The target was the CRISPR system Cms protein Csm2 from Chloroflexota: MKMANAQPFDLQQIDRIIREGHPETLVEVSRELGERLARGGLTTHQLRNLYGEIRRIMMEVEQAEAEASGGSSKLSPRVWWRILLLKPRMAYQASRIQRRDNPMLLLKEVLERAIDQIQEDSKRFHRFVDFVEAILAYHRYYQEGRQG

The starting binder was an antibody Fv: VH: EVKLHQSGAELVNPGASVKISCKAPGYFFTTSKSEWVKQRPGHGLEWIGEIQLSSGKTNYNEKFKDKATFTADTSSNTAYMQLSSLTSDDSAVYYCAKDNFVYWGQGTTVTVSS VL: DIELTQSPSSMYASLGERVTITCKASQDIEKMVNWFQQKPGKSPKTLIYHANFLMDGVPSRFSGSGSGQDYSLIISSLEFEDMGIYYCLQGLLYPVTFGGGTKLELK

Backbone model:
């Protein structure tokens, strides 16, 4: 019996991942999305530049957290600005895909919803990074059948 | 298994119109498209076109642009195809599909009487 | 339009035989090919998407391969229930196009 949800997920579940920090939803949604992105032919190359910027932002956040003497979880204005710039970066990447079905548009829609839920909160940004990494992991998992 | 539900068979007069529905069980992302396919003996399978449910954006096969009209109801996750000015050449089984043709409906038989 | 040429158009095979059906595209379709089975009077059932990804619930005796313009559907050991018509389709570019089908019959 398959343990994966046979029904498609909806975008309200993104709010549960980022705003609420619900771990089962993170795993379920990233699995479904990873499979759909692989079905649509999204390549690992198309994901690398986006993830690289996300990782660089995360390193900056982690350094600031290690240096903090207060309890604030608010992201700095500079970090928040870089996070928001992920949106036009995704739009640019999607514009470069000249296919009938564009899987980057699907990823963009999901991740823009997730970014909106971060609301300058560093804990929510950590969940966003976990979500992206899970998507990448499942995307690679479903692509391995293609590489044969 | 995800299955798409299409409206029932139609027996119609030449010159009339028919509207076929395709309901998905659950929610797809707003960029999800509903695809329409015609099948009849001797003509193989033909792509009619598609509609993106959330935006209403359509893409038609040029062969069918004056025959088919797509609409959608995003709140019920239902796509519609209207076929107009029916002739005997329009008698066929019509399928909807979603998620890049991974999921298919059960088909709707349209019979145009003579 | 991207043309898909399936071969053979029909074939006879024995139970347990290895069956190979090919789909040749008129240009590189970047593995954007699905294979589906259709039995008489029934709706299509997708077997393989994106050239080589097996759908859940489809027996492991089915596999897909290929790249560029040349793709194959393989049934490693034919079973009685595998009789029917097999189609490829490409979804890379508009308009979406289909192969002509391969009718698989028991010898």
């Amino acid at each position: 019996m398959k343990m994966a949800n046979a029904q498609p997920f909806d975008l309200q579940q993104i709010d549960r991942i980022i705003r609420e920090g619900h771990p089962e939803t993170l795993v379920e949604v990233s699995r479904e999305l990873g499979e759909r992105l692989a079905r649509g032919g999204l390549t690992t190359h198309q994901l690398r530049n986006l993830y690289g910027e996300i990782r660089r932002i995360m390193m900056e956040v982690e350094q600031a957290e290690a240096e903090a003497s207060g309890g604030s979880s608010k992201l700095s204005p500079r970090v928040w600005w870089r996070i928001l710039l992920l949106k036009p970066r995704m739009a640019y990447q999607a514009s470069r895909i000249q296919r009938r079905d564009n899987p980057m548009l699907l990823l963009k829609e999901v991740l823009e919803r997730a970014i909106d839920q971060i609301q300058e909160d560093s804990k929510r940004f950590h969940r966003f990074v976990d979500f992206v990494e899970a998507i990448l992991a499942y995307h690679r998992y479903y692509q391995e059948g293609r590489q044969g | 298994e995800v299955k798409l539900h299409q409206s029932g068979a139609e027996l119609v007069n030449p010159g009339a119109s028919v509207k076929i529905s395709c309901k998905a069980p659950g929610y797809f992302f707003t960029t999800s498209k509903s695809e329409w396919v015609k099948q009849r003996p001797g003509h193989g399978l033909e792509w009619i076109g598609e509609i993106q449910l959330s935006s209403g954006k359509t893409n038609y096969n040029e062969k069918f642009k004056d025959k088919a009209t797509f609409t959608a109801d995003t709140s019920s996750n239902t796509a519609y195809m209207q076929l107009s000015s029916l002739t005997s050449d329009d008698s066929a089984v019509y399928y909807c599909a979603k998620d890049n043709f991974v999921y298919w409906g059960q088909g709707t038989t349209v019979t145009v009487s003579s | 339009d991207i043309e898909l040429t399936q071969s053979p158009s029909s074939m006879y095979a024995s139970l347990g035989e290895r069956v190979t059906i090919t789909c040749k595209a008129s240009q590189d379709i970047e593995k954007m090919v699905n294979w589906f089975q259709q039995k008489p009077g029934k709706s299509p059932k997708t077997l393989i998407y994106h050239a080589n990804f097996l759908m859940d619930g489809v027996p492991s005796r089915f596999s897909g391969s290929g790249s560029g313009q040349d793709y194959s559907l393989i049934i490693s050991s034919l079973e009685f229930e595998d009789m029917g018509i097999y189609y490829c389709l490409q979804g890379l570019l508009y308009p979406v196009t289909f192969g002509g089908g391969t009718k698989l019959e028991l010898k």

The site combined helical residues, including Arg36, Arg39, Leu106 and Glu109, with loop residues such as Pro8 and the stretch from Gln98 to Asp101. Below, H: and L: mark the antibody's heavy and light chains, each numbered sequentially, and unprefixed residues belong to the target. All structures and binding outcomes were computed, and none was checked by experiment.

The first variant, H:Thr31 to Leu with H:Gln52 to Lys, gave a predicted affinity gain. In CDR-H2, the glutamine had made no lasting contact, whereas the lysine formed a salt bridge with Glu109. The leucine in CDR-H1 only grazed a largely hydrophobic patch around Leu11, Leu106 and Val110. Either could have helped, and both were carried forward.

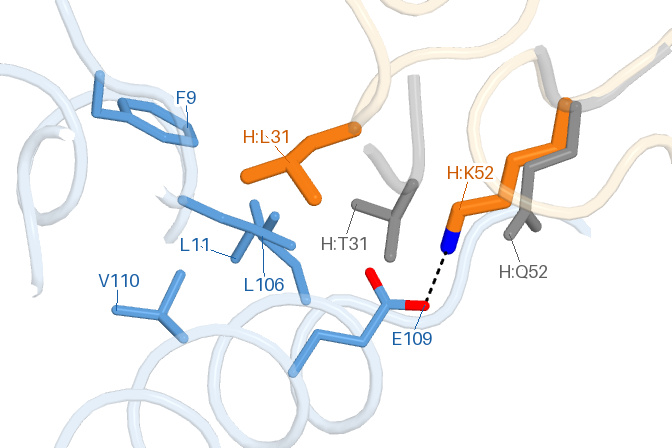
H:Thr31 to Leu and H:Gln52 to Lys near Phe9, Leu11, Leu106, Glu109 and Val110, with old side chains gray (overlaid on the new pose), new ones orange and target residues blue. Here and below, any dashes link polar atoms that lie close in one sampled model; the description keeps to bonds found in a majority of the models.

L:Phe53 to Trp with L:Leu92 to Tyr probably made a better binder, according to the prediction. The CDR-L2 phenylalanine had rested on Arg146, and the larger indole also covered Ala38, Arg39 and Tyr142, a plausible benefit since broad aromatic faces suit arginines. The CDR-L3 tyrosine kept the leucine's packing on Arg99 and backbone hydrogen bond with Arg100. This pair joined the running best.

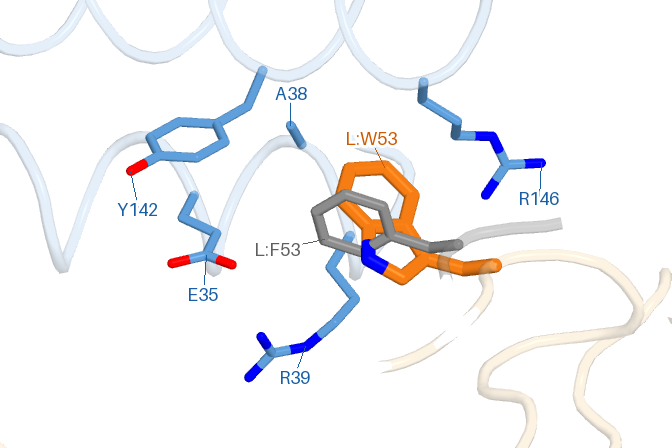
L:Phe53 to Trp beside Glu35, Ala38, Arg39, Tyr142 and Arg146.

Modelling placed H:Phe28 to Gln with H:Asn100 to Tyr far below the running best. The phenylalanine had packed on Val29, while the glutamine merely brushed Pro8 and Phe9. In CDR-H3, the tyrosine still lay against Asp101 but lacked the asparagine's hydrogen bonds to it and to Arg100. The pose shifted, perhaps because hydrophobic and polar contacts were lost together.

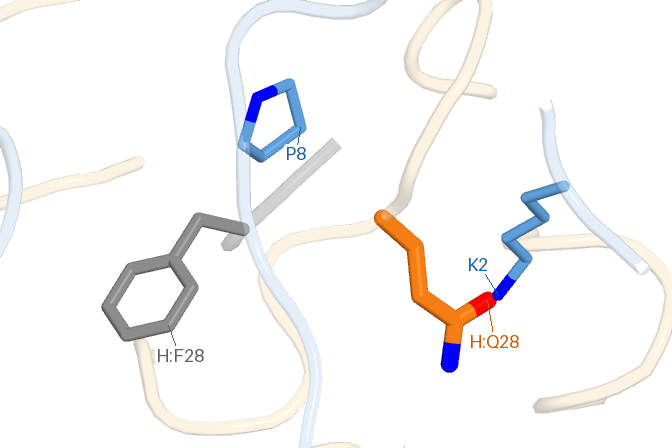
H:Phe28 to Gln near Lys2 and Pro8, with the old binder overlaid on the new pose.

With H:Ser34 to Thr, the target was predicted to be held equally tightly. Neither side chain engaged it. The hydrogen bonds from H:Asn100 and L:Tyr49 to Asp101 disappeared, suggesting that they were dispensable, and the serine stayed.

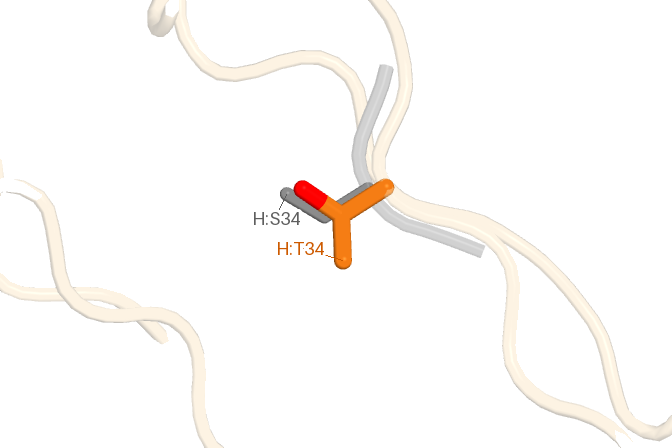
H:Ser34 to Thr, with no target residue close enough to draw.

Against the running best, L:Asn52 to Asp with L:Met55 to Glu was computed to bind far more weakly. The aspartate gave an idle CDR-L2 position a salt bridge with Arg146, but the glutamate hardly reached Arg39, where methionine had packed, and the pose moved. Covering that arginine may have mattered more than offering it an opposite charge.

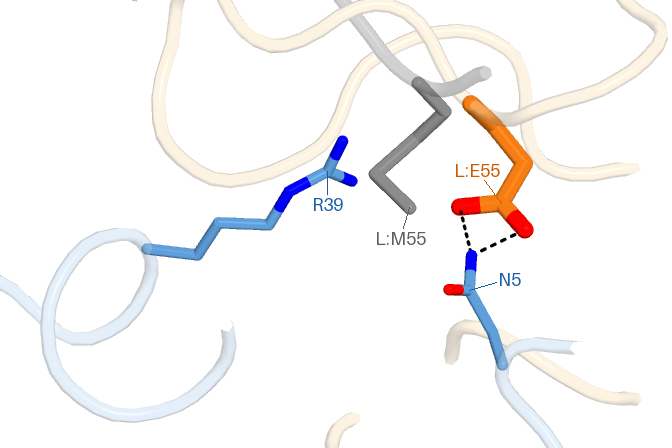
L:Met55 to Glu with Asn5 and Arg39.

Once H:Leu31 to Thr and L:Tyr94 to Ser were made, the modelled grip loosened. In the running best, the leucine's backbone hydrogen-bonded to Asp10, and the threonine did not retain that bond. The small serine in CDR-L3 gave up the tyrosine's packing on Arg100. Either loss could have been responsible.

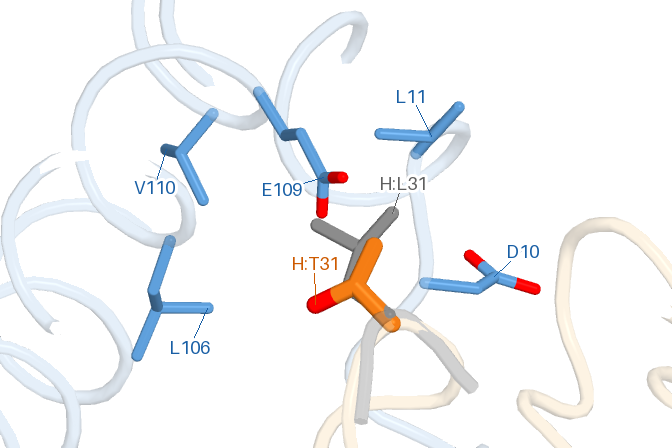
H:Leu31 to Thr among Asp10, Leu11, Leu106, Glu109 and Val110.

L:Leu93 to Ile left predicted affinity at parity and was not kept. The leucine had only skimmed Gln98, Arg99 and Arg100, and the isoleucine skimmed Arg100, so there was apparently little packing to disturb.

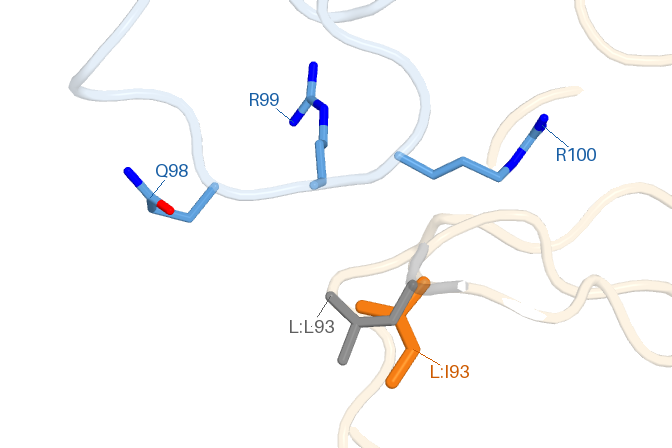
L:Leu93 to Ile beside Gln98, Arg99 and Arg100.

H:Phe28 to Thr with H:Asp99 to Val was predicted to make a far worse binder. The CDR-H3 aspartate had formed salt bridges with Arg36 and Arg39, which an uncharged valine could not replace. The threonine lost the contact with Val29, and the pose shifted. Removing the arginines' acidic partner seemed the likelier cause, though it was not tested alone.

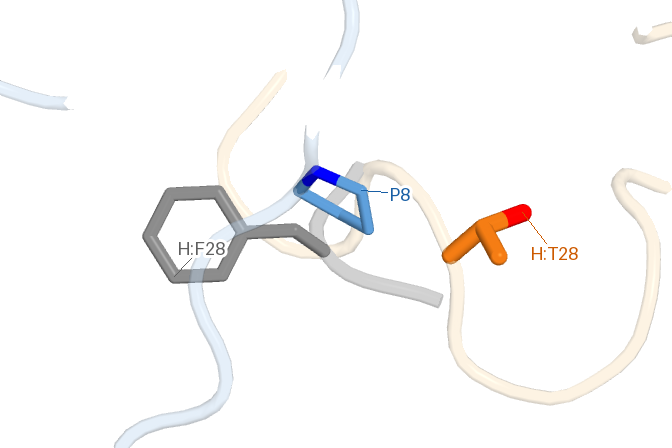
H:Phe28 to Thr near Pro8, with the old binder overlaid on the new pose.

L:Tyr49 to Trp came out below the running best in the prediction. This framework tyrosine had packed on Arg39 and hydrogen-bonded to Asp101. Tryptophan kept the packing and reached Gly40, but lost the bond, while H:Asn100 stopped packing on Asp101. Because that bond had vanished harmlessly before, the bulkier ring's fit may also have been at fault.

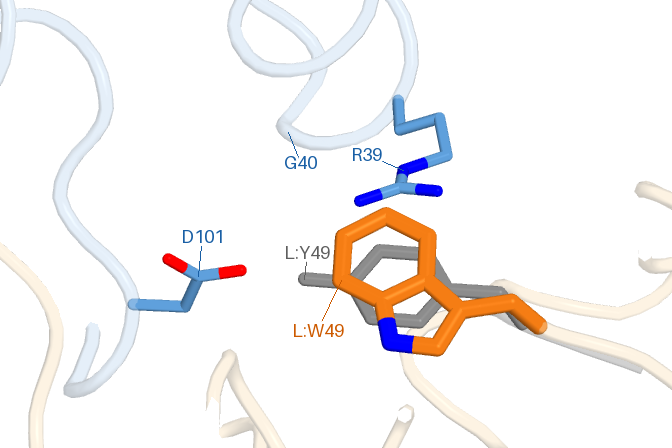
L:Tyr49 to Trp with Arg39, Gly40 and Asp101.

With L:Gly91 to Ser and L:Tyr94 to Lys, the target was expected to be held far more weakly. No reliable pose emerged, so the new contacts could not be read. Previously, the glycine backbone had hydrogen-bonded to Arg100 and the tyrosine had packed on it. Lysine could have repelled that arginine, or serine could have crowded the loop.

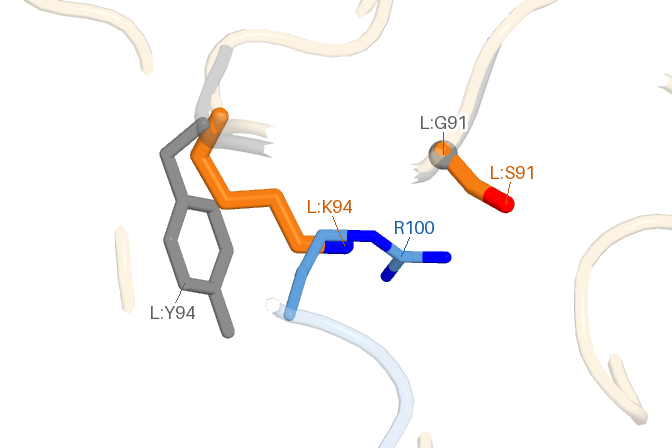
L:Tyr94 to Lys and L:Gly91 to Ser around Arg100, with the variant overlaid on the earlier design's pose.

The variant with H:Tyr27 to Asn and H:Phe101 to Pro bound more weakly than the running best in the model. Both aromatics had made only glancing contacts, the tyrosine with Phe9 and Asp10 and the phenylalanine with Arg100. The asparagine stayed peripheral and the proline made no lasting contact. Proline may have reshaped CDR-H3, since H:Asn100 let go of Asp101 and L:Gly91 lost its bond to Arg100.

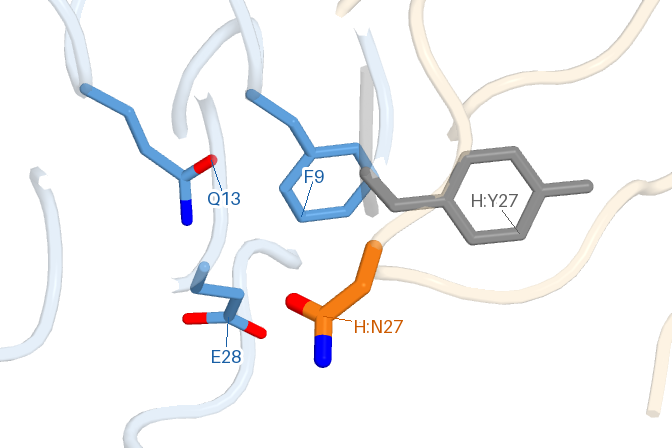
H:Tyr27 to Asn near Phe9, Gln13 and Glu28.

After H:Phe28 to Ile and L:Tyr92 to Leu, the predicted grip was about as tight as before. The isoleucine lost the Val29 contact, although H:Phe29 picked up Leu106, and the leucine reproduced the tyrosine's contacts. Neither aromatic looked essential here, which indirectly pointed to L:Trp53 for the earlier gain and to the CDR-H3 replacements for the large losses involving H:Phe28. The running best was unchanged.

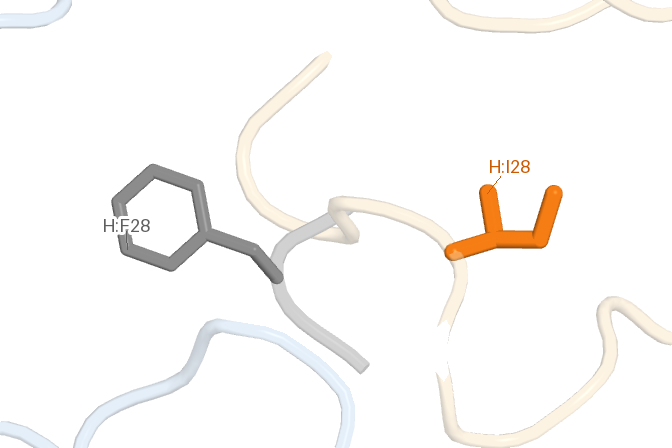
H:Phe28 to Ile, with the old binder overlaid on the new pose and no target residue close enough to draw.

H:Ser32 to Thr brought a predicted affinity gain. The serine had only grazed Arg36, whereas the threonine packed on Leu106, and H:Tyr27 settled against Phe9, Gln13 and Val29. The added methyl group plausibly helped seat CDR-H1 on this hydrophobic surface. This variant became the running best.

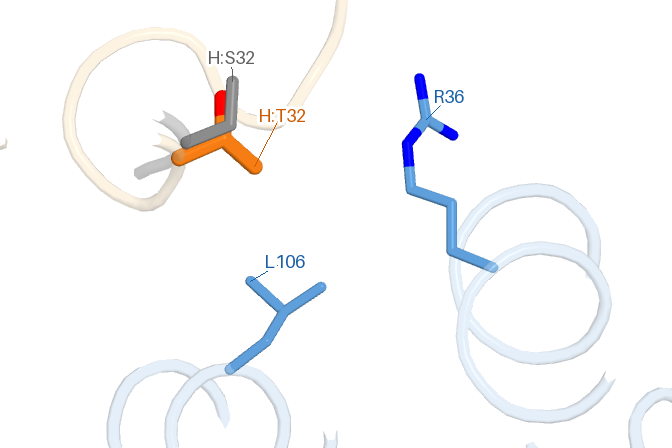
H:Ser32 to Thr with Arg36 and Leu106.

L:Leu93 to Ala was probably a neutral change for predicted binding. Like isoleucine, alanine made only marginal contact with Arg100, suggesting that this side chain contributed little. A new salt bridge from L:Glu30 to Arg99 brought no evident benefit, and the leucine stayed.

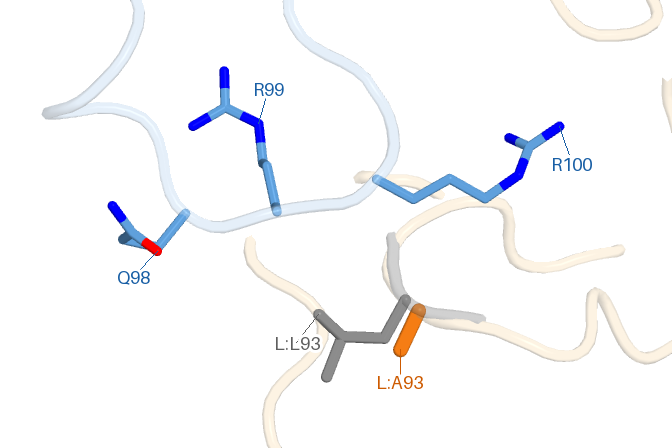
L:Leu93 to Ala beside Gln98, Arg99 and Arg100.

The calculation put H:Thr30 to Arg with L:Asp56 to Tyr below the running best. The threonine had packed on Pro8 and Asp10 and hydrogen-bonded to Asp10 through both side chain and backbone. Despite its complementary charge, arginine scarcely touched Asp10. The CDR-L2 tyrosine removed a like charge near Glu35 but found no contact of its own.

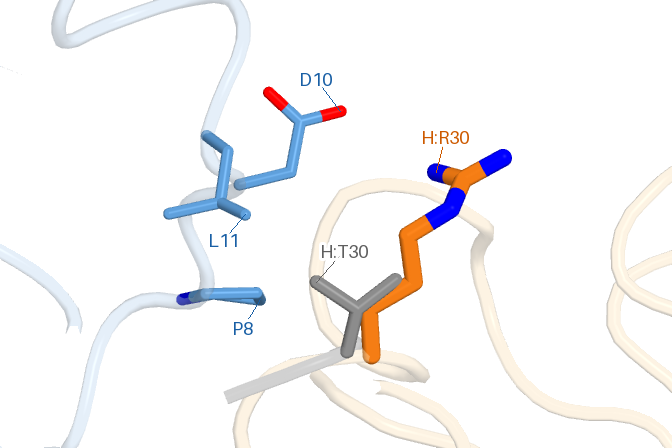
H:Thr30 to Arg near Pro8, Asp10 and Leu11.

With H:Thr30 to Arg and H:Glu50 to Asp, the target was again predicted to be held more weakly. The shorter CDR-H2 acid preserved the salt bridge with Arg100. The arginine once more lost the threonine's contacts, and the backbones of H:Phe29 and H:Leu31 also released Asp10. As the shared replacement, it was the likely cause of both setbacks, perhaps being too long for this close fit.

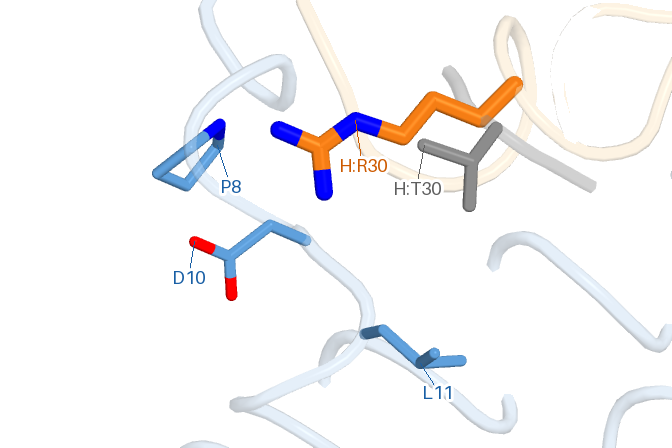
H:Thr30 to Arg with Pro8, Asp10 and Leu11.

H:Lys33 to Pro with L:Asn52 to Asp was computed to bind about the same as the running best, and was not adopted. The lysine had hydrogen-bonded to the Arg100 backbone while placing a like charge near that arginine, and proline removed both interactions. The aspartate again paired with Arg146. These effects may have offset one another, and the tolerance of L:Asp52 here cast suspicion on L:Met55 to Glu for the earlier large loss.

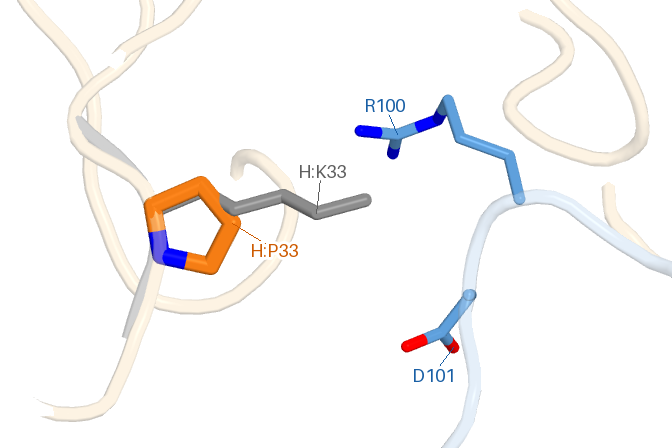
H:Lys33 to Pro beside Arg100 and Asp101.

The best design overall carried H:Thr31 to Leu, H:Ser32 to Thr, H:Gln52 to Lys, L:Phe53 to Trp and L:Leu92 to Tyr. It was predicted to bind far better than the start, with a confidently modelled interface: VH: EVKLHQSGAELVNPGASVKISCKAPGYFFTLTKSEWVKQRPGHGLEWIGEIKLSSGKTNYNEKFKDKATFTADTSSNTAYMQLSSLTSDDSAVYYCAKDNFVYWGQGTTVTVSS VL: DIELTQSPSSMYASLGERVTITCKASQDIEKMVNWFQQKPGKSPKTLIYHANWLMDGVPSRFSGSGSGQDYSLIISSLEFEDMGIYYCLQGYLYPVTFGGGTKLELK

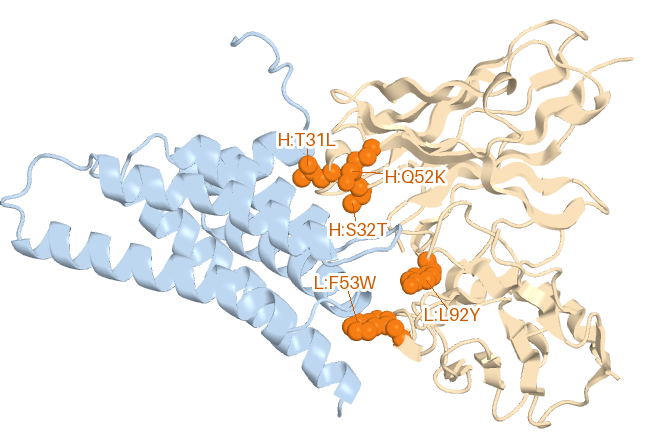
The whole final complex, with the target pale blue, the binder pale orange and side chains that differ from the start as orange spheres.

For this target, the predictions favored acids and close packing around the arginines. Arg100 was met by H:Glu35 and H:Glu50, hydrogen bonds from H:Asn100 and the CDR-L3 backbone, and packing from L:Tyr94 and L:Val96. Arg36 and Arg39 shared H:Asp99, with L:Tyr49, L:Trp53 and L:Met55 covering Arg39.

Along the helices, they favored hydrophobic contact from CDR-H1, with H:Tyr27 and H:Phe28 on Val29, H:Leu31 on Leu11 and Val110, and H:Thr32 on Leu106, the only gain isolated to one replacement. A compact hydrogen-bonding residue at H:30 suited Asp10, and a lysine at H:52 suited Glu109. L:93 tolerated both larger and smaller aliphatic side chains.

The predictions argued against arginine at H:30 and tryptophan at L:49. On the less direct evidence of paired replacements, they also discouraged losing the H:99 acid, putting tyrosine at H:100 or proline at H:101, charging L:55, and disturbing L:Gly91 or L:Tyr94 beside Arg100.